Scientist: The target is an N-acetyltransferase domain-containing protein: MDPHHWPLYGLRLHTPRLELRLPDTARTDELAAVAAGRVHDPAEMPFSVPWTDVAPEERGRATFQHVLRTIAEWRPEDWVLSLAVLHEGTVIGRQDLCATDFAVTREAQTGSWLGIAHQGQGFGTEMRAAVAHLAFAGVGALSLTSAAFMENGRSLGVSRRLGYRPDGLKTVAVRGETRTLQRLRLDRAAWEERRTVPVEVRGLEPCREMFGAPAPAPERP

The starting design is a 67-residue minibinder: MDLENMSLEELYELFLELYFNADSDDVDDLEDALEAFSYRFGSGIFSSEEEARRFLIEVIESFLARS

Predicted structure:
């Protein structure tokens, strides 16, 4: 349940309404069930990889496998922290924090989704604030990046409230068509200025080396 | 500012810059405009790129006229 050899299972992020954690097998299957349900209007594609373009059972299985893959492939130089987001004991979505060469770049990326029934209630801001706190205050990130398509005004609004700034446009291919992706960057100073969501992090110290994060400098007198 | 000569992408980036820099007095109106643009753009409601440009030009001009 909280395995000695994988301390990431002991990492907890708490906001006023949410708990974020690495899901065990039962919670992973619950997350898969949310993914098999409706995550967005079927006329839309908010993801650059159109993972929702398959049958519900296949989406659920792929989600389950994704969680297992991120655990099995974890390296301090290349990691994906894929957290289940829980509200009142129920899994409502997924919040990722990932990085390549974090020890050098001190930069991480986020991606997330909520089951459609849980959208429009401020949970997206809360769950992204949780991993921003983990990144900046917990493991010493200097910046976070995110992206949203021009069609995704809601995601852009969350990013603005969190203190992100536009960081240029990128042309990508989705379903064989070109789409315009708005890149976003949040630096530490802007995060410090704009943070409003209280976040509690528990169980981080046993995990710190797994992120490739340097130990904090000794406190000065 | 010559909005008539800006591409759709240039207008969009200008609009987002205004929105991301907006203070509490202006942010709700710009957010409403962002949501309206994003919905129309994503749903194919704009009949042309020029119509999308016109939408953004009108929003930007309206905002700048208030300041």
């Amino acid at each position: 349940m909280d395995p000695h050899h994988w301390p990431l299972y002991g990492l907890r992020l708490h906001t006023p309404r949410l708990e974020l954690r690495l899901p065990d097998t039962a919670r992973t299957d619950e997350l898969a069930a949310v993914a098999a349900g409706r995550v967005h209007d079927p006329a839309e594609m908010p993801f650059s990889v159109p993972w929702t373009d398959v049958a519900p059972e296949e989406r659920g299985r792929a989600t389950f496998q994704h969680v297992l893959r991120t655990i099995a492939e974890w390296r301090p130089e290349d990691w994906v922290l894929s957290l289940a987001v829980l509200h009142e004991g129920t899994v409502i979505g997924r919040q990722d924090l990932c990085a390549t060469d974090f020890a050098v770049t001190r930069e991480a990326q986020t991606g997330s989704w909520l089951g459609i029934a849980h959208q429009g209630q401020g949970f997206g801001t809360e769950m992204r604030a949780a991993v921003a706190h983990l990144a900046f205050a917990g493991v010493g990130a200097l910046s976070l990046t995110s992206a949203a398509f021009m069609e995704n005004g809601r995601s852009l609004g969350v990013s603005r409230r969190l203190g992100y700034r536009p960081d240029g446009l990128k042309t990508v291919a989705v379903r064989g068509e070109t789409r315009t992706l708005q890149r976003l960057r949040l630096d530490r100073a802007a995060w410090e200025e704009r943070r409003t969501v209280p976040v509690e992090v528990r169980g981080l110290e046993p995990c710190r080396e797994m992120f490739g994060a340097p130990a904090p400098a000794p406190e000065r007198p | 500012m010559d909005l008539e000569n800006m591409s759709l992408e240039e207008l969009y980036e200008l609009f987002l810059e205004l929105y991301f820099n907006a203070d509490s007095d202006d942010v709700d109106d710009l957010e409403d405009a962002l949501e309206a643009f994003s919905y129309r753009f994503g749903s194919g409601i704009f009949s042309s790129e020029e119509e999308a440009r016109r939408f953004l030009i009108e929003v930007i001009e309206s905002f700048l006229a208030r300041s």

Where do they meet?

Colleague: Mainly along the target's Gly153 to Arg161 helix, the strands bearing Arg165, Leu169 and Gln182, and the loop around Met150. The binder's first helix lies against the strands, and its second covers the helix and loop. All structures and binding effects here are computed rather than measured.

Scientist: Suppose someone swaps in Y12V and F20E. Is that an upgrade for binding?

Colleague: No, a large predicted downgrade. In the binder's first helix, Tyr12 rests on target Met150 and Leu169, while Phe20 nestles among target Arg160, Tyr164, Arg165, Pro166 and Leu184. The variant has no reliable placement, perhaps because both rings are gone.

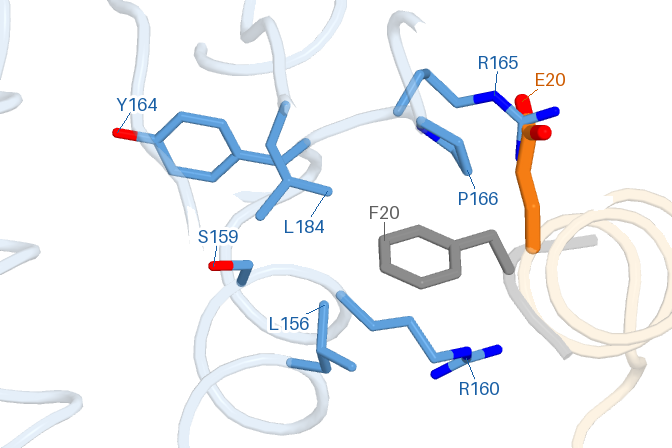
F20E is overlaid on the earlier pose, with the old side chain gray, the new one orange, and target residues including Arg160 and Pro166 blue. The close-ups each come from a single predicted structure, whose polar contacts are dashed; the text follows the consensus of the predictions, so the two can differ.

Scientist: In which direction does E35L push binding?

Colleague: Upward, in the prediction. Glu35, in the binder's second helix, has no lasting contact, whereas leucine lies against target Gly153 and Arg154. Glycine leaves the helix surface exposed, which probably suits a nonpolar neighbor. This becomes the running best.

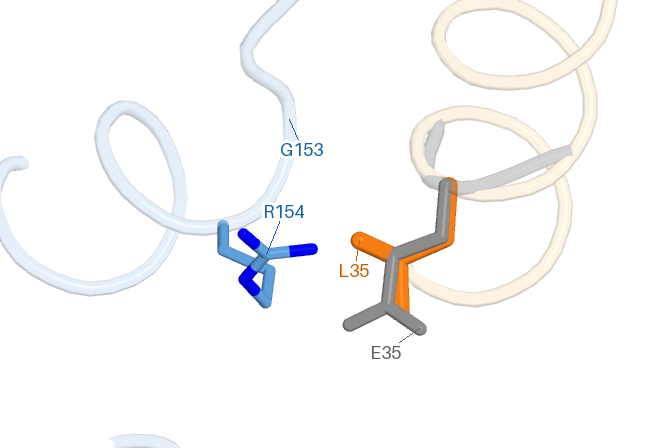
E35L is shown beside target Gly153 and Arg154.

Scientist: True or false: compared with the running best, L35F, S38F and F41M change binding very little.

Colleague: False; predicted binding deteriorates sharply, with no dependable pose. Beforehand, binder Leu35 covers target Gly153, Ser38 hydrogen-bonds to that glycine's backbone, and Phe41 meets target Met150 and Glu151. Two new rings may crowd this close approach, and phenylalanine lacks serine's hydroxyl.

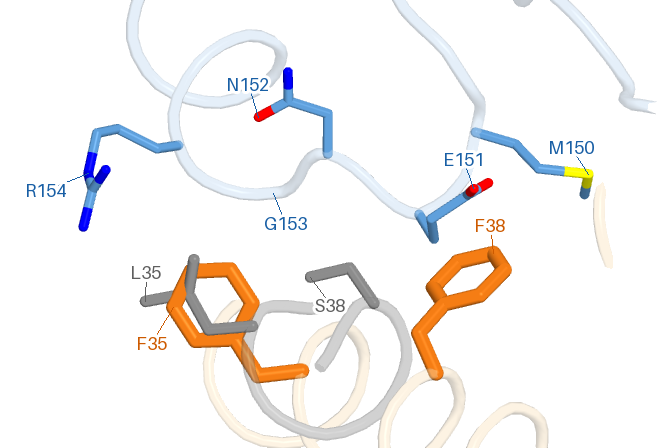
S38F and L35F appear with the target stretch from Met150 to Arg154.

Scientist: Do E9K and S43H make this a weaker binder?

Colleague: No, a stronger one as modelled, and both carry forward. In the first helix, Lys9 keeps glutamate's contact with target Leu169, lies along Thr180, and hydrogen-bonds to Thr171 instead of Thr180. In the second, His43 hydrogen-bonds to target Glu44, where serine has no consistent partner. Either mutation could supply the gain.

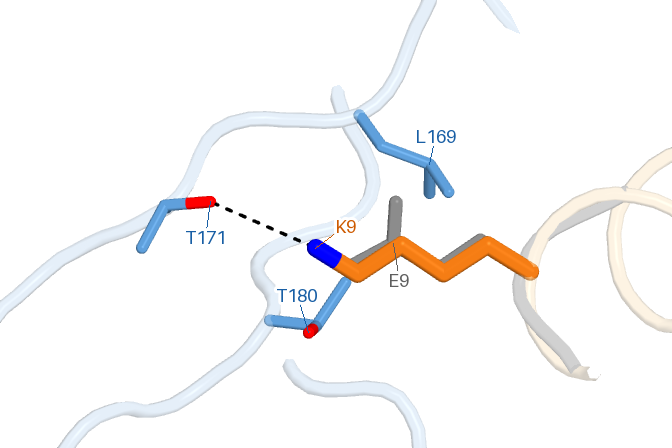
E9K is shown with target Leu169, Thr171 and Thr180.

Scientist: Suppose E13Q, Y19L and F20E go in. Is that an upgrade?

Colleague: No, a steep computed downgrade, leaving no clear docking position. In the running best, Glu13 touches target Leu169, and Tyr19 lies over target Gly157 and Arg160. Removing the binder's adjacent Tyr19 and Phe20 rings plausibly strips away much of the central packing.

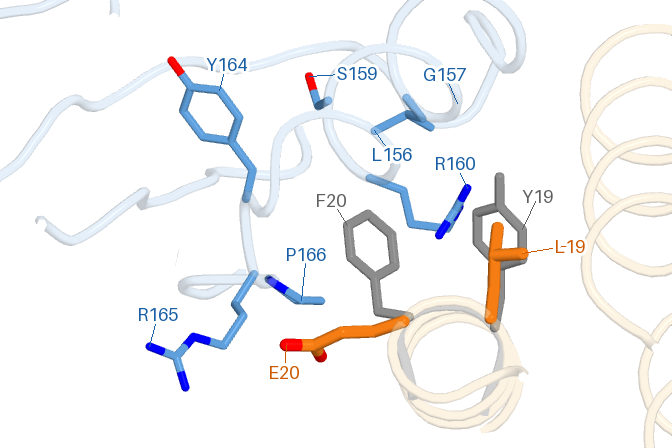
F20E and Y19L appear near target Gly157, Arg160 and Arg165.

Scientist: Which way do L16R and L34E push binding?

Colleague: Far downward, by prediction, and no convincing complex forms. Binder Leu16 normally meets target Gln182, and Leu34 sits against target Gly153 and Leu156. Both mutations put charge where leucine packs, and shedding water from those charges is probably costly.

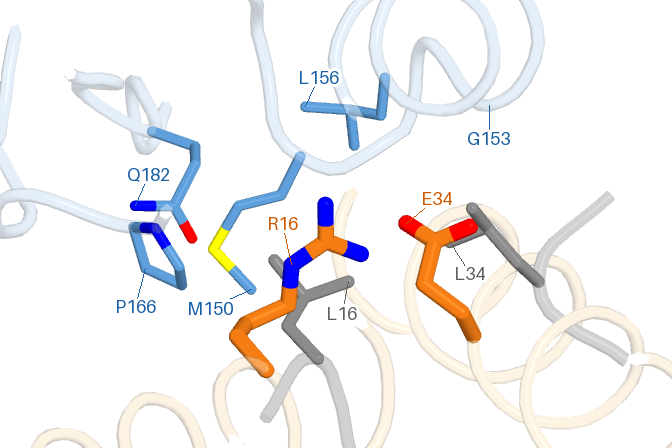
L34E and L16R are shown with target Gly153, Leu156 and Gln182.

Scientist: True or false: N21Q with L34D changes binding very little.

Colleague: False; expected binding falls greatly, and the pose is uncertain. Binder Asn21 hydrogen-bonds to target Arg165, a bond the longer glutamine might disturb. Aspartate at binder position 34 again offers charge to the nonpolar patch at target Gly153 and Leu156, though its effect isn't isolated.

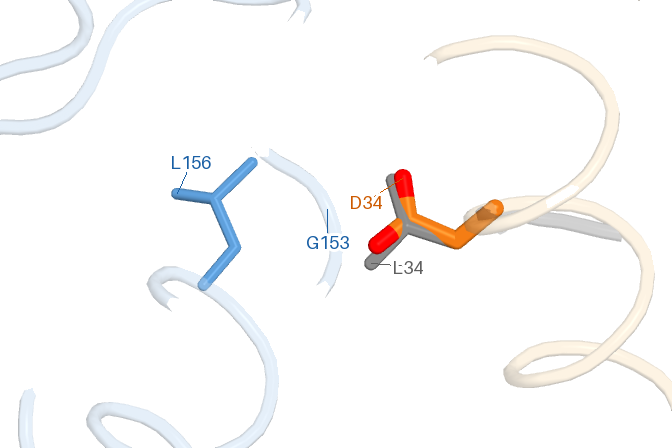
L34D is overlaid on the earlier pose beside target Gly153 and Leu156.

Scientist: Do Y12L, E13Q and F20L weaken the binder?

Colleague: Yes, it is predicted to be much weaker, with no trustworthy placement. Binder Tyr12 and Glu13 ordinarily share target Leu169, while Phe20 fits between the target's helix and strands. The leucines remain nonpolar, so ring size and shape may matter too.

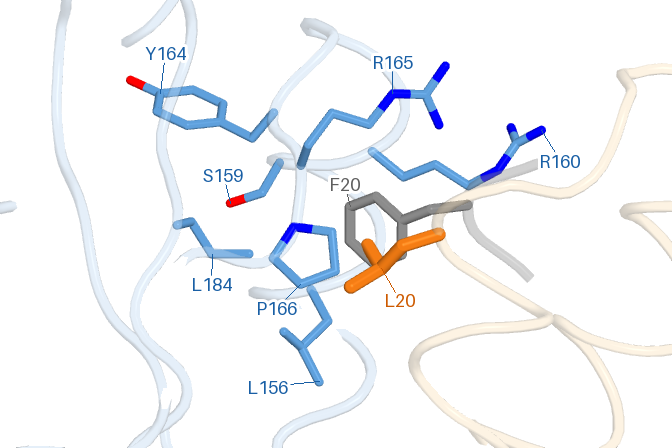
F20L appears among target Arg160, Tyr164, Pro166 and Leu184.

Scientist: Would swapping in K9S, E31D and F41M be an upgrade?

Colleague: No, a modelled downgrade. Ser9 only grazes target Leu169 and loses lysine's contacts with Thr171 and Thr180. Asp31 gives up glutamate's salt bridge to target Arg161, and Met41 retains target Met150 but loses Glu151. Shorter reach at binder positions 9 and 31 may contribute.

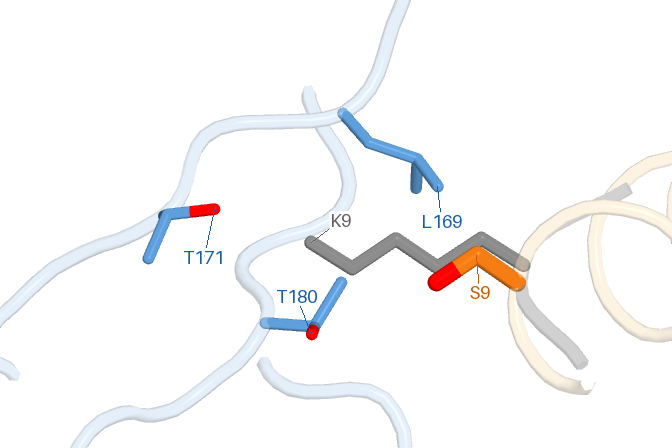
K9S is shown with target Leu169, Thr171 and Thr180.

Scientist: In which direction do K9R, Y12A and F37I move binding?

Colleague: Steeply downward, in the calculation. Arg9 still engages target Leu169 and Thr171, and Ile37, like phenylalanine, meets target Met150. But Ala12 loses target Leu169 and hardly reaches Met150, while binder Phe20 loses target Arg165 and picks up Leu156. The missing ring at position 12 may let the first helix shift.

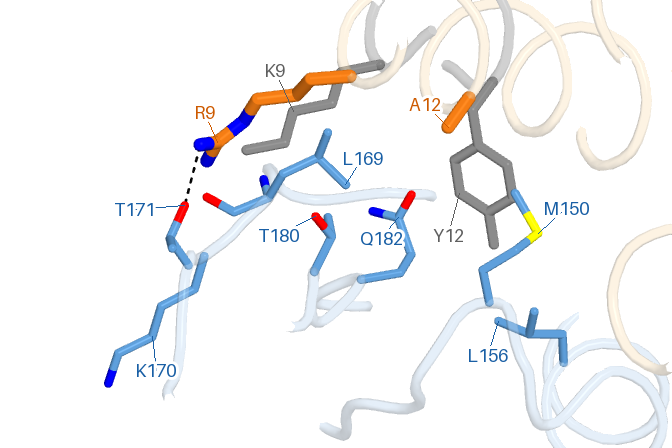
K9R and Y12A appear with target Met150, Leu169 and Thr171.

Scientist: True or false: Y12F, L16M and F41L make little difference.

Colleague: False; predicted binding improves, making this the running best. Phe12 keeps target Met150 and Leu169 and adds Gln182, which Met16 now only brushes. Leu41 preserves contact with target Met150 and Glu151. Binder Leu8 also gains target Met150, and binder His43 gains target Ala43. The nonpolar face seems to settle more snugly, though no single mutation can take credit.

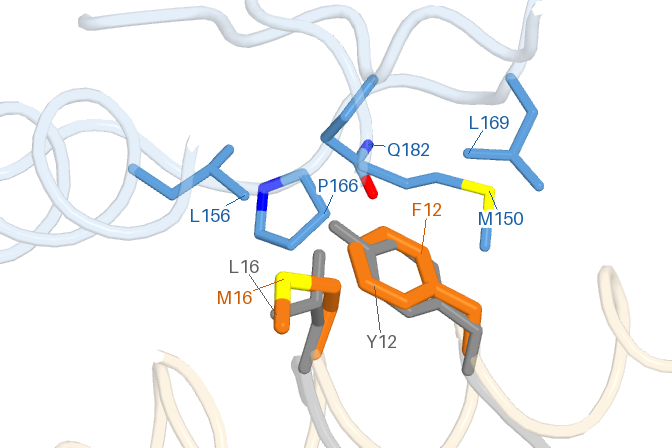
Y12F and L16M are shown with target Met150, Leu169 and Gln182.

Scientist: Do F20K and A22Y make it a weaker binder?

Colleague: Yes, far weaker by prediction, without a credible pose. Lysine puts a flexible positive side chain in place of a ring flanked by target Arg160 and Arg165, which may repel it. Ala22, in the binder's loop, hydrogen-bonds through its backbone to target Arg160, and bulky tyrosine could disturb that.

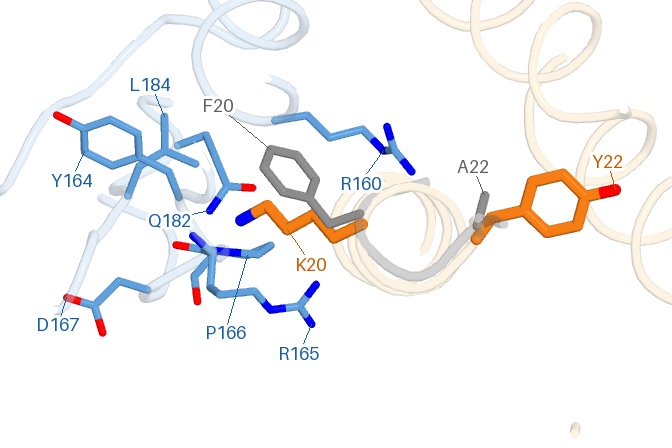
F20K and A22Y are overlaid on the earlier pose near target Arg160 and Arg165.

Scientist: Suppose someone introduces Y19K, F20P and L41I. An upgrade?

Colleague: No, a severe predicted downgrade, with the placement unresolved. Both rings against target Arg160 disappear, and proline may distort the binder's helix where its backbone bonds to target Arg165. The effect of isoleucine, replacing leucine beside target Met150 and Glu151, can't be separated.

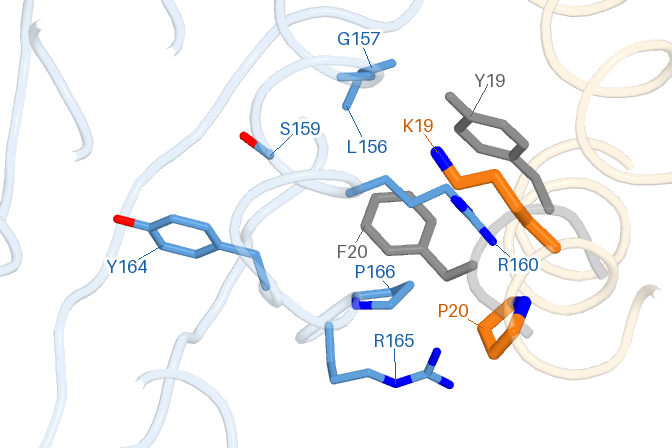
F20P and Y19K are overlaid on the earlier pose by target Gly157, Arg160 and Arg165.

Scientist: Where do F20Y and L34H push binding?

Colleague: Downward, as computed. Tyr20 keeps phenylalanine's partners and adds hydrogen bonds to the target backbone at Leu156 and Arg160. His34 still meets target Gly153 and Leu156. However, binder Tyr19 loses target Gly157, and His43 loses target Ala43. These contacts don't clearly explain the decline; burying polar groups may cost more than it returns.

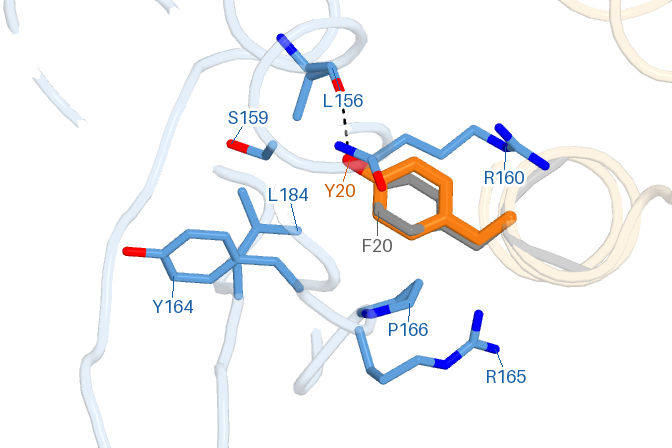
F20Y appears among target Leu156, Ser159, Arg160 and Tyr164.

Scientist: True or false: F20D alone changes binding very little.

Colleague: False; modelled binding deteriorates. Asp20 forms a salt bridge with target Arg165 but loses the ring's packing against Arg160, Tyr164 and Leu184. Binder Tyr19 also slips off target Gly157. Charge pairing apparently doesn't repay the lost packing, although the binder still docks.

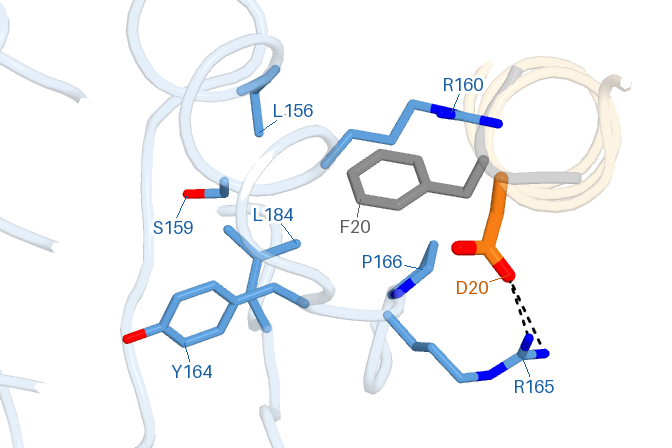
F20D is shown with target Arg160, Arg165, Pro166 and Leu184.

Scientist: Do N5S and K9E weaken binding?

Colleague: No, predicted binding is about the same, and the running best stays. Binder position 5, in a loop, has no stable contact either way. Glu9 keeps target Leu169 and Thr180 and moves its hydrogen bond from Thr171 to Thr180, while binder Phe12 loses target Leu169. Charge at position 9 seems unimportant, hinting that S43H matters more in the earlier pair.

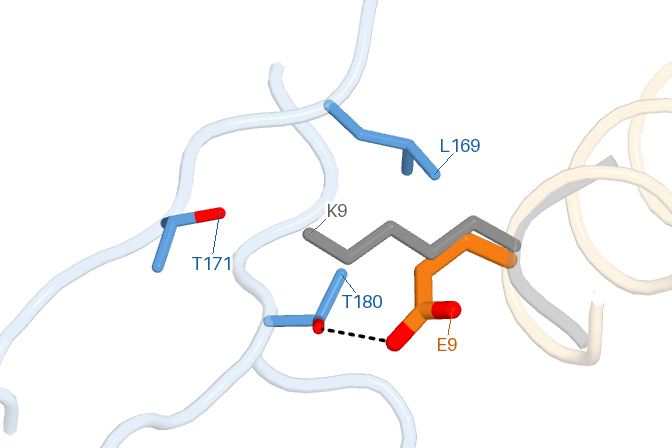
K9E appears beside target Leu169, Thr171 and Thr180.

Scientist: Which design is best overall?

Colleague: The one carrying E9K, Y12F, L16M, E35L, F41L and S43H, predicted to bind far better than the start, with a confidently modelled interface: MDLENMSLKELFELFMELYFNADSDDVDDLEDALLAFSYRLGHGIFSSEEEARRFLIEVIESFLARS

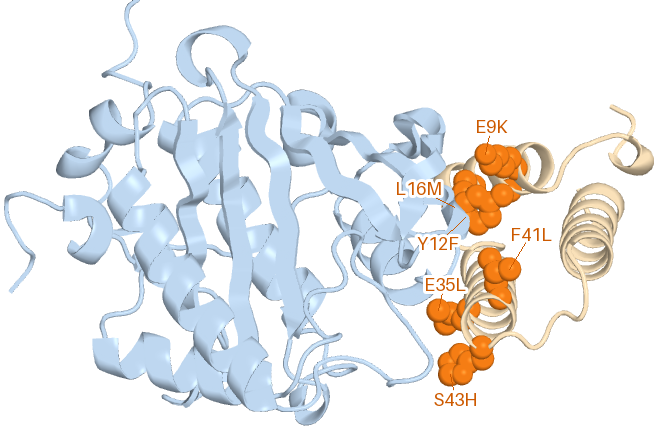
The whole final complex shows the target in pale blue, the binder in pale orange, and side chains that differ from the start as orange spheres.

Scientist: So what does this target want from a binder?

Colleague: The predictions favor a nonpolar center with a polar rim. On the binder's first helix, that means Phe20 between the target's helix and strands, Tyr19 over target Gly157 and Arg160, and Phe12 across target Met150 and Leu169. On the second, they favor leucines at 34 and 35 around target Gly153, a small hydrogen-bonding Ser38, and nonpolar residues at 37 and 41 against target Met150.

At the rim, the favored design pairs binder Glu17 and Asn21 with target Arg165, Glu31 with target Arg161, and His43 with target Glu44. Position 9 accepts lysine or glutamate.

The predictions argue against removing the rings at 12, 19 or 20, placing charge at 34, adding bulk at 35 and 38, or shortening the side chains at 9 and 31. Most of that is inferred from combined mutations; only the gain from E35L and the loss from F20D are isolated.